# Designing an antibody Fv against a YCII-related domain-containing protein from Cyanobacteriota

Target sequence: MPWFIKRETLRCSGAKMRQTIAEHHDWVHRLRAEGVSISSGYLVDGQGTPGGGGLLLLQASDYRSAEALILQDPMVRSGQVDWQLHQWVAAVGQLNAT

Starting heavy and light chains, each numbered sequentially: VH: EVKLEESGGGLVQPGGSMKLSCAASGFNSSKYEMDWVRQSPEKGLEWVAEIDTKEKNYATNYAESVKGRFTISRDDSRSVVYLQMNNLKPEDTGIYYCTGGHLEYWGQGTTLTVSS VL: DIVLTQSPASLAVSLGQRATISCRASESLLLDGVNFLNWFQQKAGQPPKFLIYAASTRPSGVPARFSGSGSGTDFSLIIHPVEEDDTAVYFCQQVFDYHKTFGGGTKLEIK

Co-folded model of the target and the binder:
Amino acid sequence: MPWFIKRETLRCSGAKMRQTIAEHHDWVHRLRAEGVSISSGYLVDGQGTPGGGGLLLLQASDYRSAEALILQDPMVRSGQVDWQLHQWVAAVGQLNAT
Amino acid sequence: EVKLEESGGGLVQPGGSMKLSCAASGFNSSKYEMDWVRQSPEKGLEWVAEIDTKEKNYATNYAESVKGRFTISRDDSRSVVYLQMNNLKPEDTGIYYCTGGHLEYWGQGTTLTVSS
Amino acid sequence: DIVLTQSPASLAVSLGQRATISCRASESLLLDGVNFLNWFQQKAGQPPKFLIYAASTRPSGVPARFSGSGSGTDFSLIIHPVEEDDTAVYFCQQVFDYHKTFGGGTKLEIK
Repeated sequence: MPWFIKRETLRCSGAKMRQTIAEHHDWVHRLRAEGVSISSGYLVDGQGTPGGGGLLLLQASDYRSAEALILQDPMVRSGQVDWQLHQWVAAVGQLNAT
Repeated sequence: EVKLEESGGGLVQPGGSMKLSCAASGFNSSKYEMDWVRQSPEKGLEWVAEIDTKEKNYATNYAESVKGRFTISRDDSRSVVYLQMNNLKPEDTGIYYCTGGHLEYWGQGTTLTVSS
Repeated sequence: DIVLTQSPASLAVSLGQRATISCRASESLLLDGVNFLNWFQQKAGQPPKFLIYAASTRPSGVPARFSGSGSGTDFSLIIHPVEEDDTAVYFCQQVFDYHKTFGGGTKLEIK
């Protein structure tokens, strides 16, 4: 099953981001409980400093199916992030879901 | 061109009422939380109120200093945000800014003076 | 409410030099790798202008001489090199919760 990557960057306001982040975590947990291979995190630089934005990894049957799930993401629905979705196509090796 | 234009400020006596309006254009304001922020020499910049989108059931929040006296509302069909201010006090004096686009857009402000 | 303490209250900096403005929060503004701290510039007679969000991210159209740093409770706005046009009051603001409190401001003058 293909892997997809959603990158996101925060817009200038995050006034309700604590609640939105909590809803996002719950959404990811629910999908994982249903057997979806999905993981959510954020990026740091070489000094461990945040600012690289969010990164979400998921498996889906195709791009349309992945996008349908991403459009349910509370972070996306909040309007407080810019986001892009790409399929990760392995040239060498592969990712193993946990 | 993004534009937020506040109106409705003026001179009012303590205990009086005033309603501010903010007309938004140049962006889809209905997709954003909208806020009022005020500024005075004594207190600097002070967030006053927010109103969320229709998707969030137009949820509102207020600064403690104005809770119970101020009501924020919006009419998305007209792209306007309102601030109804009742039982005004001298400490409410200041410039009132409307903000949108996650605080990226600010109007020029409208001045409220609460004085005898 | 989260209290933001700015220092200094004012500073004068020579043209071309570095200005550093500090903002300290009464509690951490860091969640899931995001620091919910903004910086604004306000020139006399104008509304505040957005400079920096998420502590260090500069929106399009803001000159590269403006930078933000810090994490958790301690943040800085750095202006280098300082230009004549930078005379203004600078505010930090937290957006960690809905109260969206502001710092007291720092007045920058070019000497």

All structures and outcomes here are computed predictions, not measurements of binding.

## Design 1

What happens with heavy Y to V at position 32 and light L to V at position 30?

Result: The pair is predicted to destabilize the complex. Heavy 32 has no lasting target contact either way, while light V30 loses a faint touch on target P50. The pose shifts, but these contacts explain little.

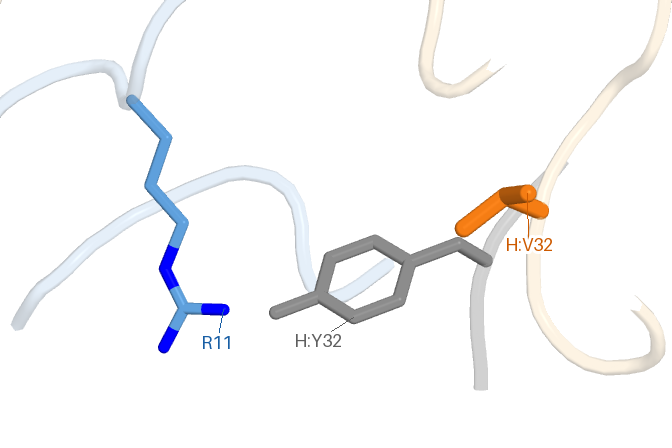
Heavy Y to V at position 32 with target R11; close-ups show old side chains gray, new ones orange and target residues blue. Dashes in these pictures mark polar contacts in a single prediction; the text counts only contacts that most of the models share.

## Design 2

How do heavy E to I at position 55 and light N to I at position 38 fare?

Result: They are predicted to destabilize the complex. Light I38 meets target S13, but uncharged heavy I55 cannot keep the salt bridge to target R77. Either substitution could be responsible.

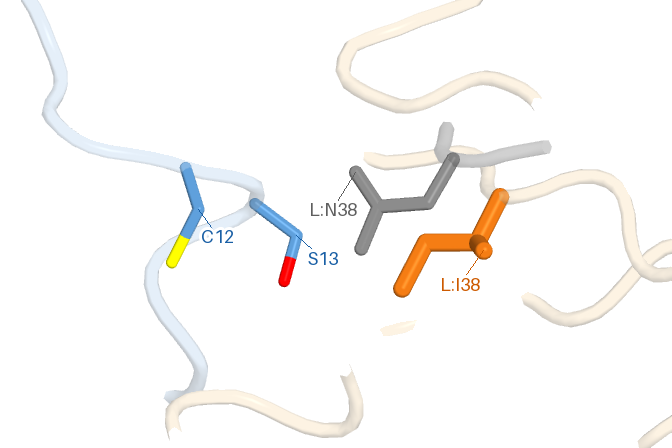
Light N to I at position 38, with target C12 and S13.

## Design 3

What about light Y to K at position 53 and Y to F at position 98?

Result: Destabilization is predicted. Light Y53 lies along target L10, R11 and C12, whereas K53 reaches only R11. Position 98 grazes target A15 either way, so losing the broad ring at 53 is the likelier cause.

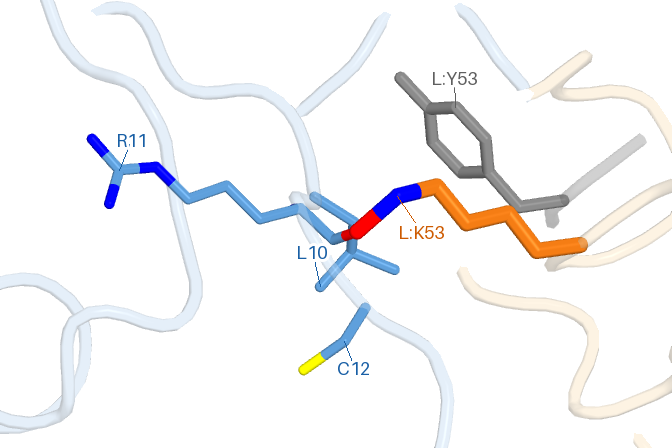
Light Y to K at position 53, with target L10, R11 and C12.

## Design 4

What follows from heavy K to E at position 31 and L to M at 103, with light D to F at 32 and P to L at 59?

Result: The set is predicted to destabilize the complex greatly, leaving no reliable pose. Only light D32 had substantial contacts, with target I21 and H25, but no single cause is isolated.

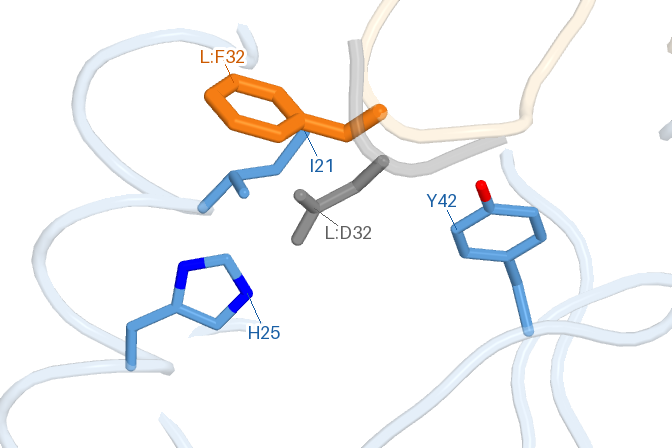
Light D to F at position 32, with target I21, H25 and Y42.

## Design 5

How do heavy Y to W at position 32 and E to R at 33 combine with light F to I at 36 and D to F at 97?

Result: Severe destabilization is predicted, and the binder's placement is uncertain. Light F36 had covered target L10, M17 and I21. Heavy R33 may also bring positive charge near target K16.

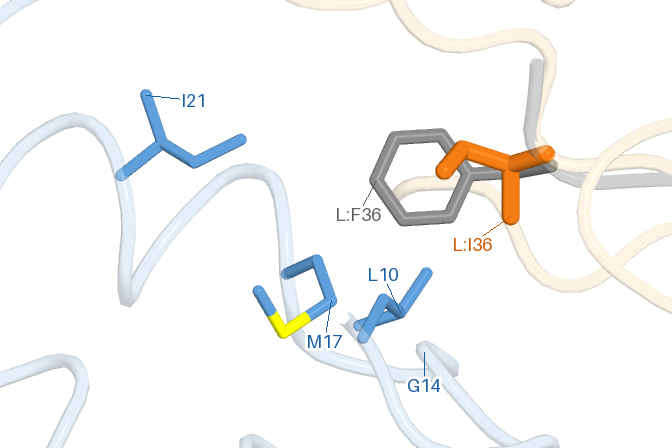
Light F to I at position 36, overlaid on the earlier pose, with target L10, G14, M17 and I21.

## Design 6

What do heavy H to L at position 102 and E to M at 104 do?

Result: They are predicted to destabilize the complex. Heavy L102 still touches target C12 and S13, but loses Q80 and the hydrogen bond to the G79 backbone, suggesting that histidine's polar ring matters. Heavy M104 only brushes target R11, and the pose shifts.

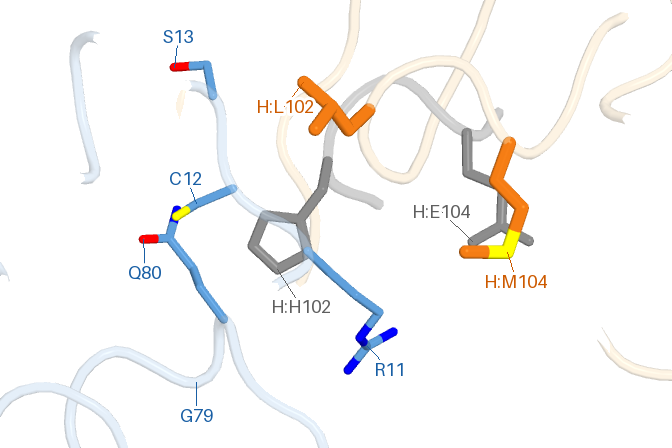
Heavy H to L at position 102 and E to M at 104, with target R11, C12, S13, G79 and Q80.

## Design 7

What if the light chain takes D to M at position 32 and F to M at 36?

Result: This is predicted to destabilize the complex sharply, and no dependable pose emerges. Both original residues touched target I21. Flexible methionines may fit this surface poorly despite being hydrophobic.

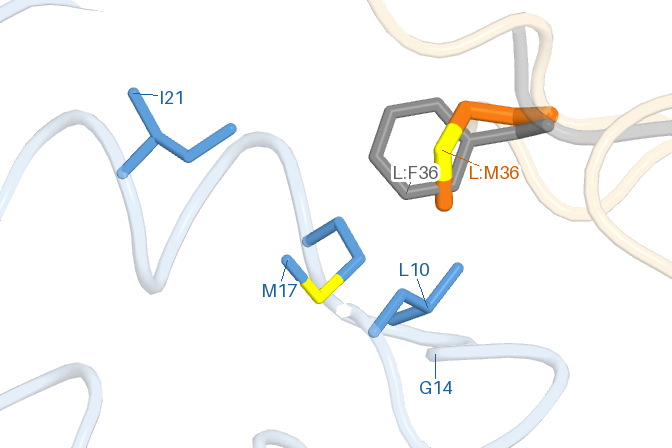
Light F to M at position 36, with target L10, G14, M17 and I21.

## Design 8

How about light D to F at position 32 and K to Q at 100?

Result: Predicted stability is about unchanged, so the starting design remains the current lead. Light F32 trades a hydrogen bond to target H25 for packing against I21, H24, H25, S40 and G41. Light Q100 loses target A15, and heavy K56 loses its salt bridge to target E23. Gains and losses may cancel.

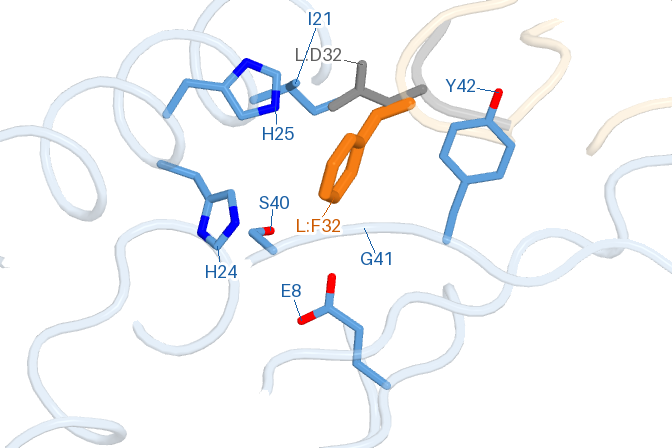
Light D to F at position 32, with target E8, I21, H24, H25, S40, G41 and Y42.

## Design 9

What comes of light N to H at position 38 and V to Y at 95?

Result: The pair is predicted to destabilize the complex greatly, with no trustworthy placement. Light N38 grazed target C12, and light V95 rested on target G14. Larger rings may crowd this loop.

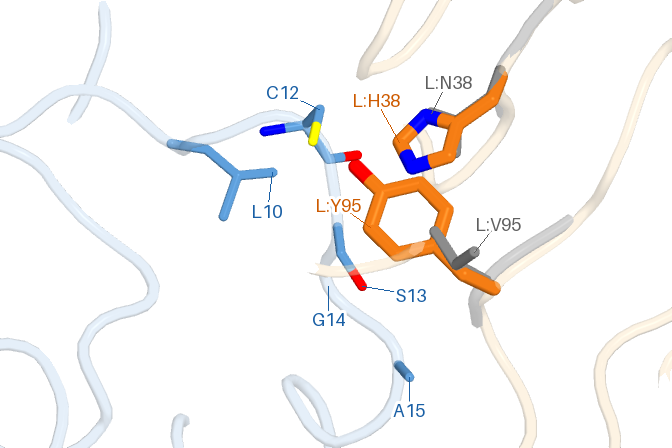
Light V to Y at position 95 and N to H at 38, overlaid on the earlier pose, with target L10, C12, S13, G14 and A15.

## Design 10

What happens with heavy D to W at position 52 and light G to E at 33?

Result: Strong destabilization is predicted, and the pose is unresolved. Tryptophan cannot replace heavy D52's salt bridge to target K16. Light G33 skimmed target Y42, P50 and G51, where glutamate may fit badly.

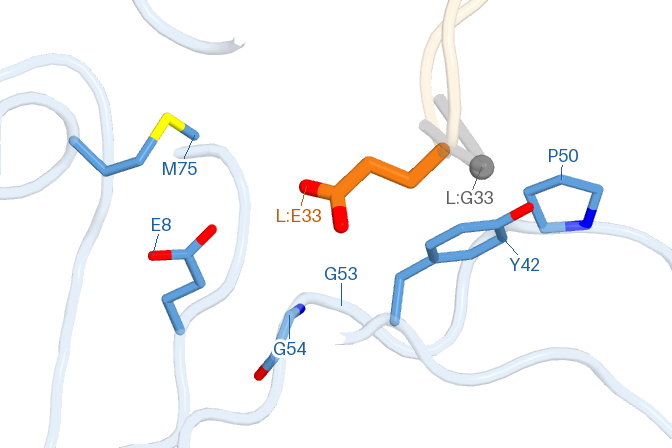
Light G to E at position 33, with target E8, Y42, P50, G53, G54 and M75.

## Design 11

How do light L to D at position 31 and G to V at 33 perform?

Result: They are predicted to destabilize the complex. Light D31 gains a salt bridge to target R18 but loses I21, while light V33 presses against target Y42 and P50. Light F96 also loses target R18. The new charge pair may not repay the lost packing.

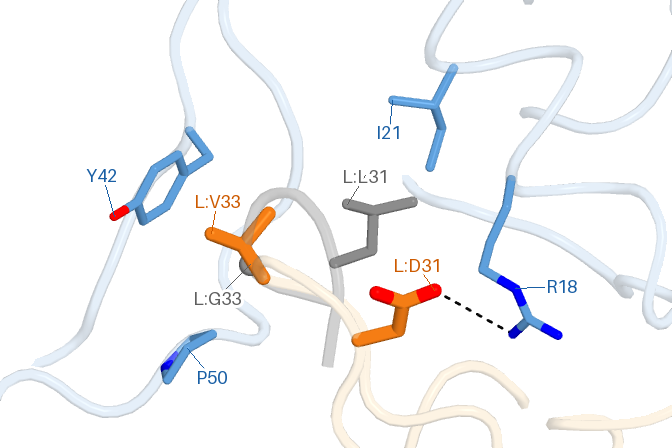
Light G to V at position 33 and L to D at 31, with target R18, I21, Y42 and P50.

## Design 12

What about light D to N at position 32, F to L at 36, Y to D at 53 and F to A at 96?

Result: The combination is predicted to destabilize the complex. Light N32 preserves its contacts, but L36 and D53 both leave target L10. Light A96 swaps packing against target R18 for a backbone hydrogen bond. Losing so much aromatic surface plausibly outweighs D53's new hydrogen bonds to target S13.

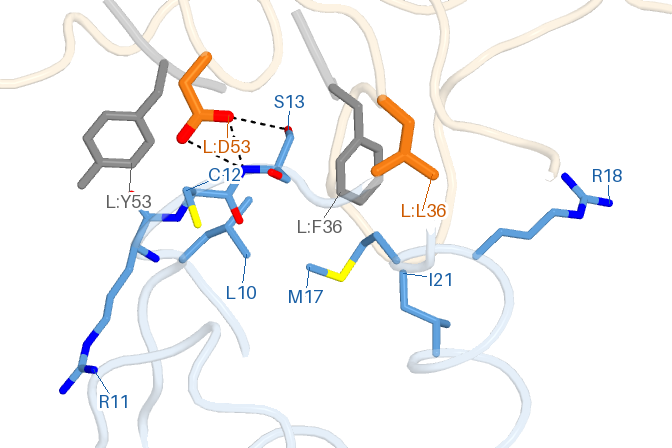
Light Y to D at position 53 and F to L at 36, with target L10, R11, C12, S13, M17, R18 and I21.

## Design 13

What follows from light F to L at position 36 and F to Y at 96?

Result: These substitutions are predicted to stabilize the complex, and this design becomes the current lead. Light L36 retains only target M17, while Y96 keeps a ring against target R18. Heavy E33, H102 and L103 gain contacts with target K16, S13 and A15, respectively. Better seating of the heavy chain may explain the gain, though neither substitution is tested alone.

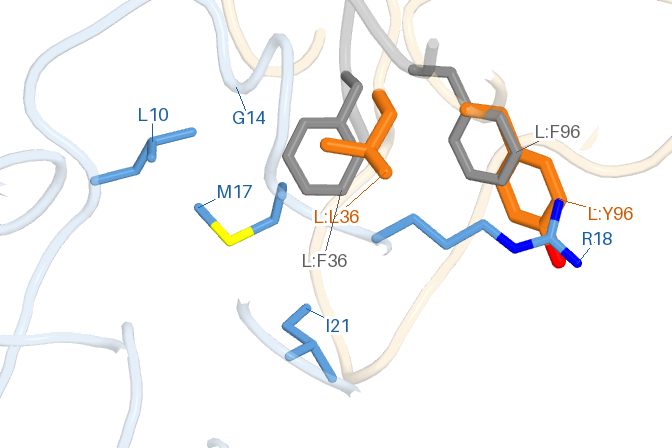
Light F to L at position 36 and F to Y at 96, with target L10, G14, M17, R18 and I21.

## Design 14

How does the current lead respond to heavy K to Y at position 56, with light G to L at 33, L to M at 36 and Y to D at 96?

Result: Major destabilization is predicted, without a credible pose. The substitutions remove the charge paired with target E23 and the ring against target R18, and may crowd light position 33. Their separate effects are unknown.

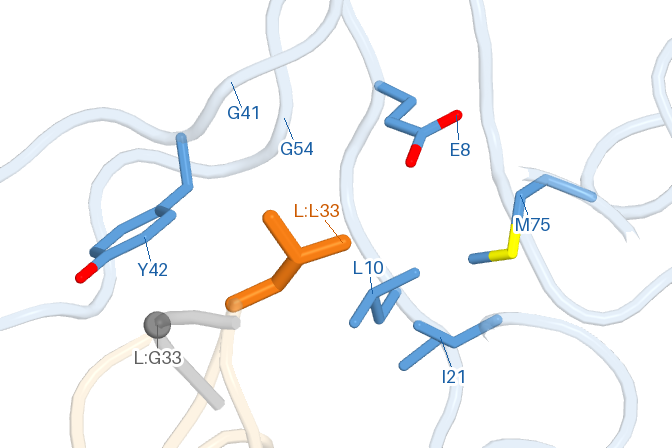
Light G to L at position 33, with target E8, L10, I21, G41, Y42, G54 and M75.

## Design 15

What about heavy K to E at position 56, with light L to Y at 31, D to F at 32 and H to D at 99?

Result: Predicted stability is much the same, and the current lead stays. Heavy E56 hydrogen-bonds to target Q19 but faces the like charge of E23. Light Y31 keeps target R18 and I21, light F32 reaches target Y42, and light 99 remains out of contact. Repulsion may offset the added packing.

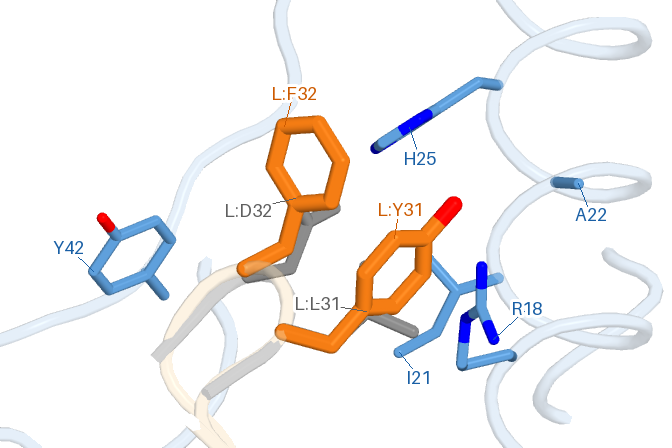
Light D to F at position 32 and L to Y at 31, with target R18, I21, A22, H25 and Y42.

## Design 16

What do light L to Y at position 31, D to S at 32, L to F at 36 and D to T at 97 do?

Result: Together they are predicted to stabilize the complex, giving a new current lead. Light Y31 covers target R18 and I21, and the restored F36 spans target G14, M17 and R18. Light S32 makes only faint contact and T97 no lasting one. Light Y96 gains a backbone hydrogen bond to target R18, and heavy H102 a hydrogen bond to target Q80. Rings gathered around R18 may outweigh the lost salt bridges to target E23 and R77.

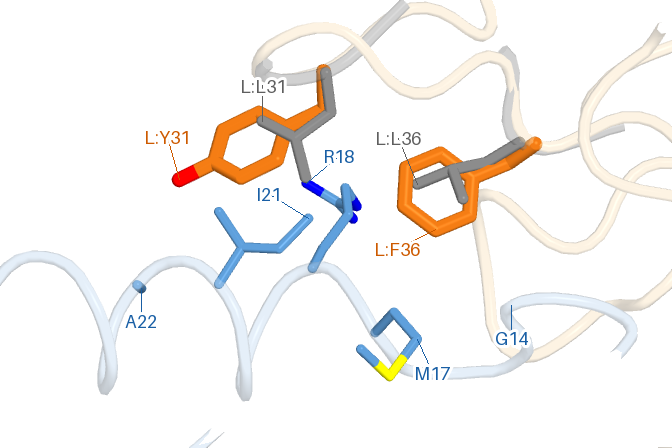
Light L to F at position 36 and L to Y at 31, with target G14, M17, R18, I21 and A22.

## Design 17

What happens with light Y to R at position 31, F to T at 36, T to L at 57 and Y to R at 96?

Result: They are predicted to destabilize the complex drastically, leaving its arrangement uncertain. Light T57 only skimmed target L10, but the other substitutions remove the rings around target R18. The incoming arginines probably repel it too.

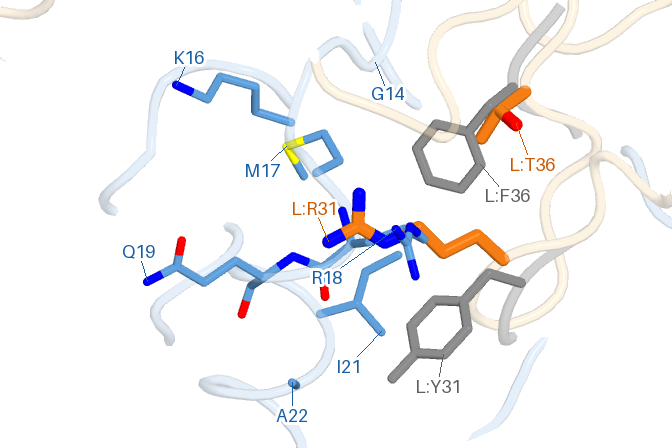
Light Y to R at position 31 and F to T at 36, overlaid on the earlier pose, with target G14, K16, M17, R18, Q19, I21 and A22.

## What the target favors

Design 16 is the best overall, carrying light Y31, S32, Y96 and T97. It is predicted to form a far more stable complex than the start, with moderate confidence in the interface.

Final sequences: VH: EVKLEESGGGLVQPGGSMKLSCAASGFNSSKYEMDWVRQSPEKGLEWVAEIDTKEKNYATNYAESVKGRFTISRDDSRSVVYLQMNNLKPEDTGIYYCTGGHLEYWGQGTTLTVSS VL: DIVLTQSPASLAVSLGQRATISCRASESLLYSGVNFLNWFQQKAGQPPKFLIYAASTRPSGVPARFSGSGSGTDFSLIIHPVEEDDTAVYFCQQVYTYHKTFGGGTKLEIK

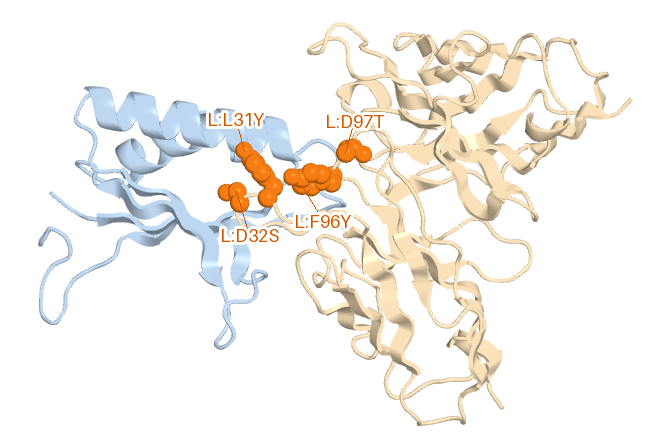
The final complex, with the target pale blue, the binder pale orange and side chains differing from the start as orange spheres.

Because substitutions always come in groups, these preferences are inferences. The predictions favor aromatic rings at light 31 and 96 and F or L at light 36, covering the target helix at M17, R18 and I21. They favor light Y53 along target residues 10 to 13, and heavy H102 for polar contacts with target S13 and Q80. Acidic heavy E33, E50 and D52 complement target K16.

Light 32 can do without its hydrogen bond to target H25, and the salt bridges to target E23 and R77 appear dispensable. The predictions argue against charged side chains at light 31, 53 or 96, against I, M or T at light 36, and against enlarging light G33, N38 or V95.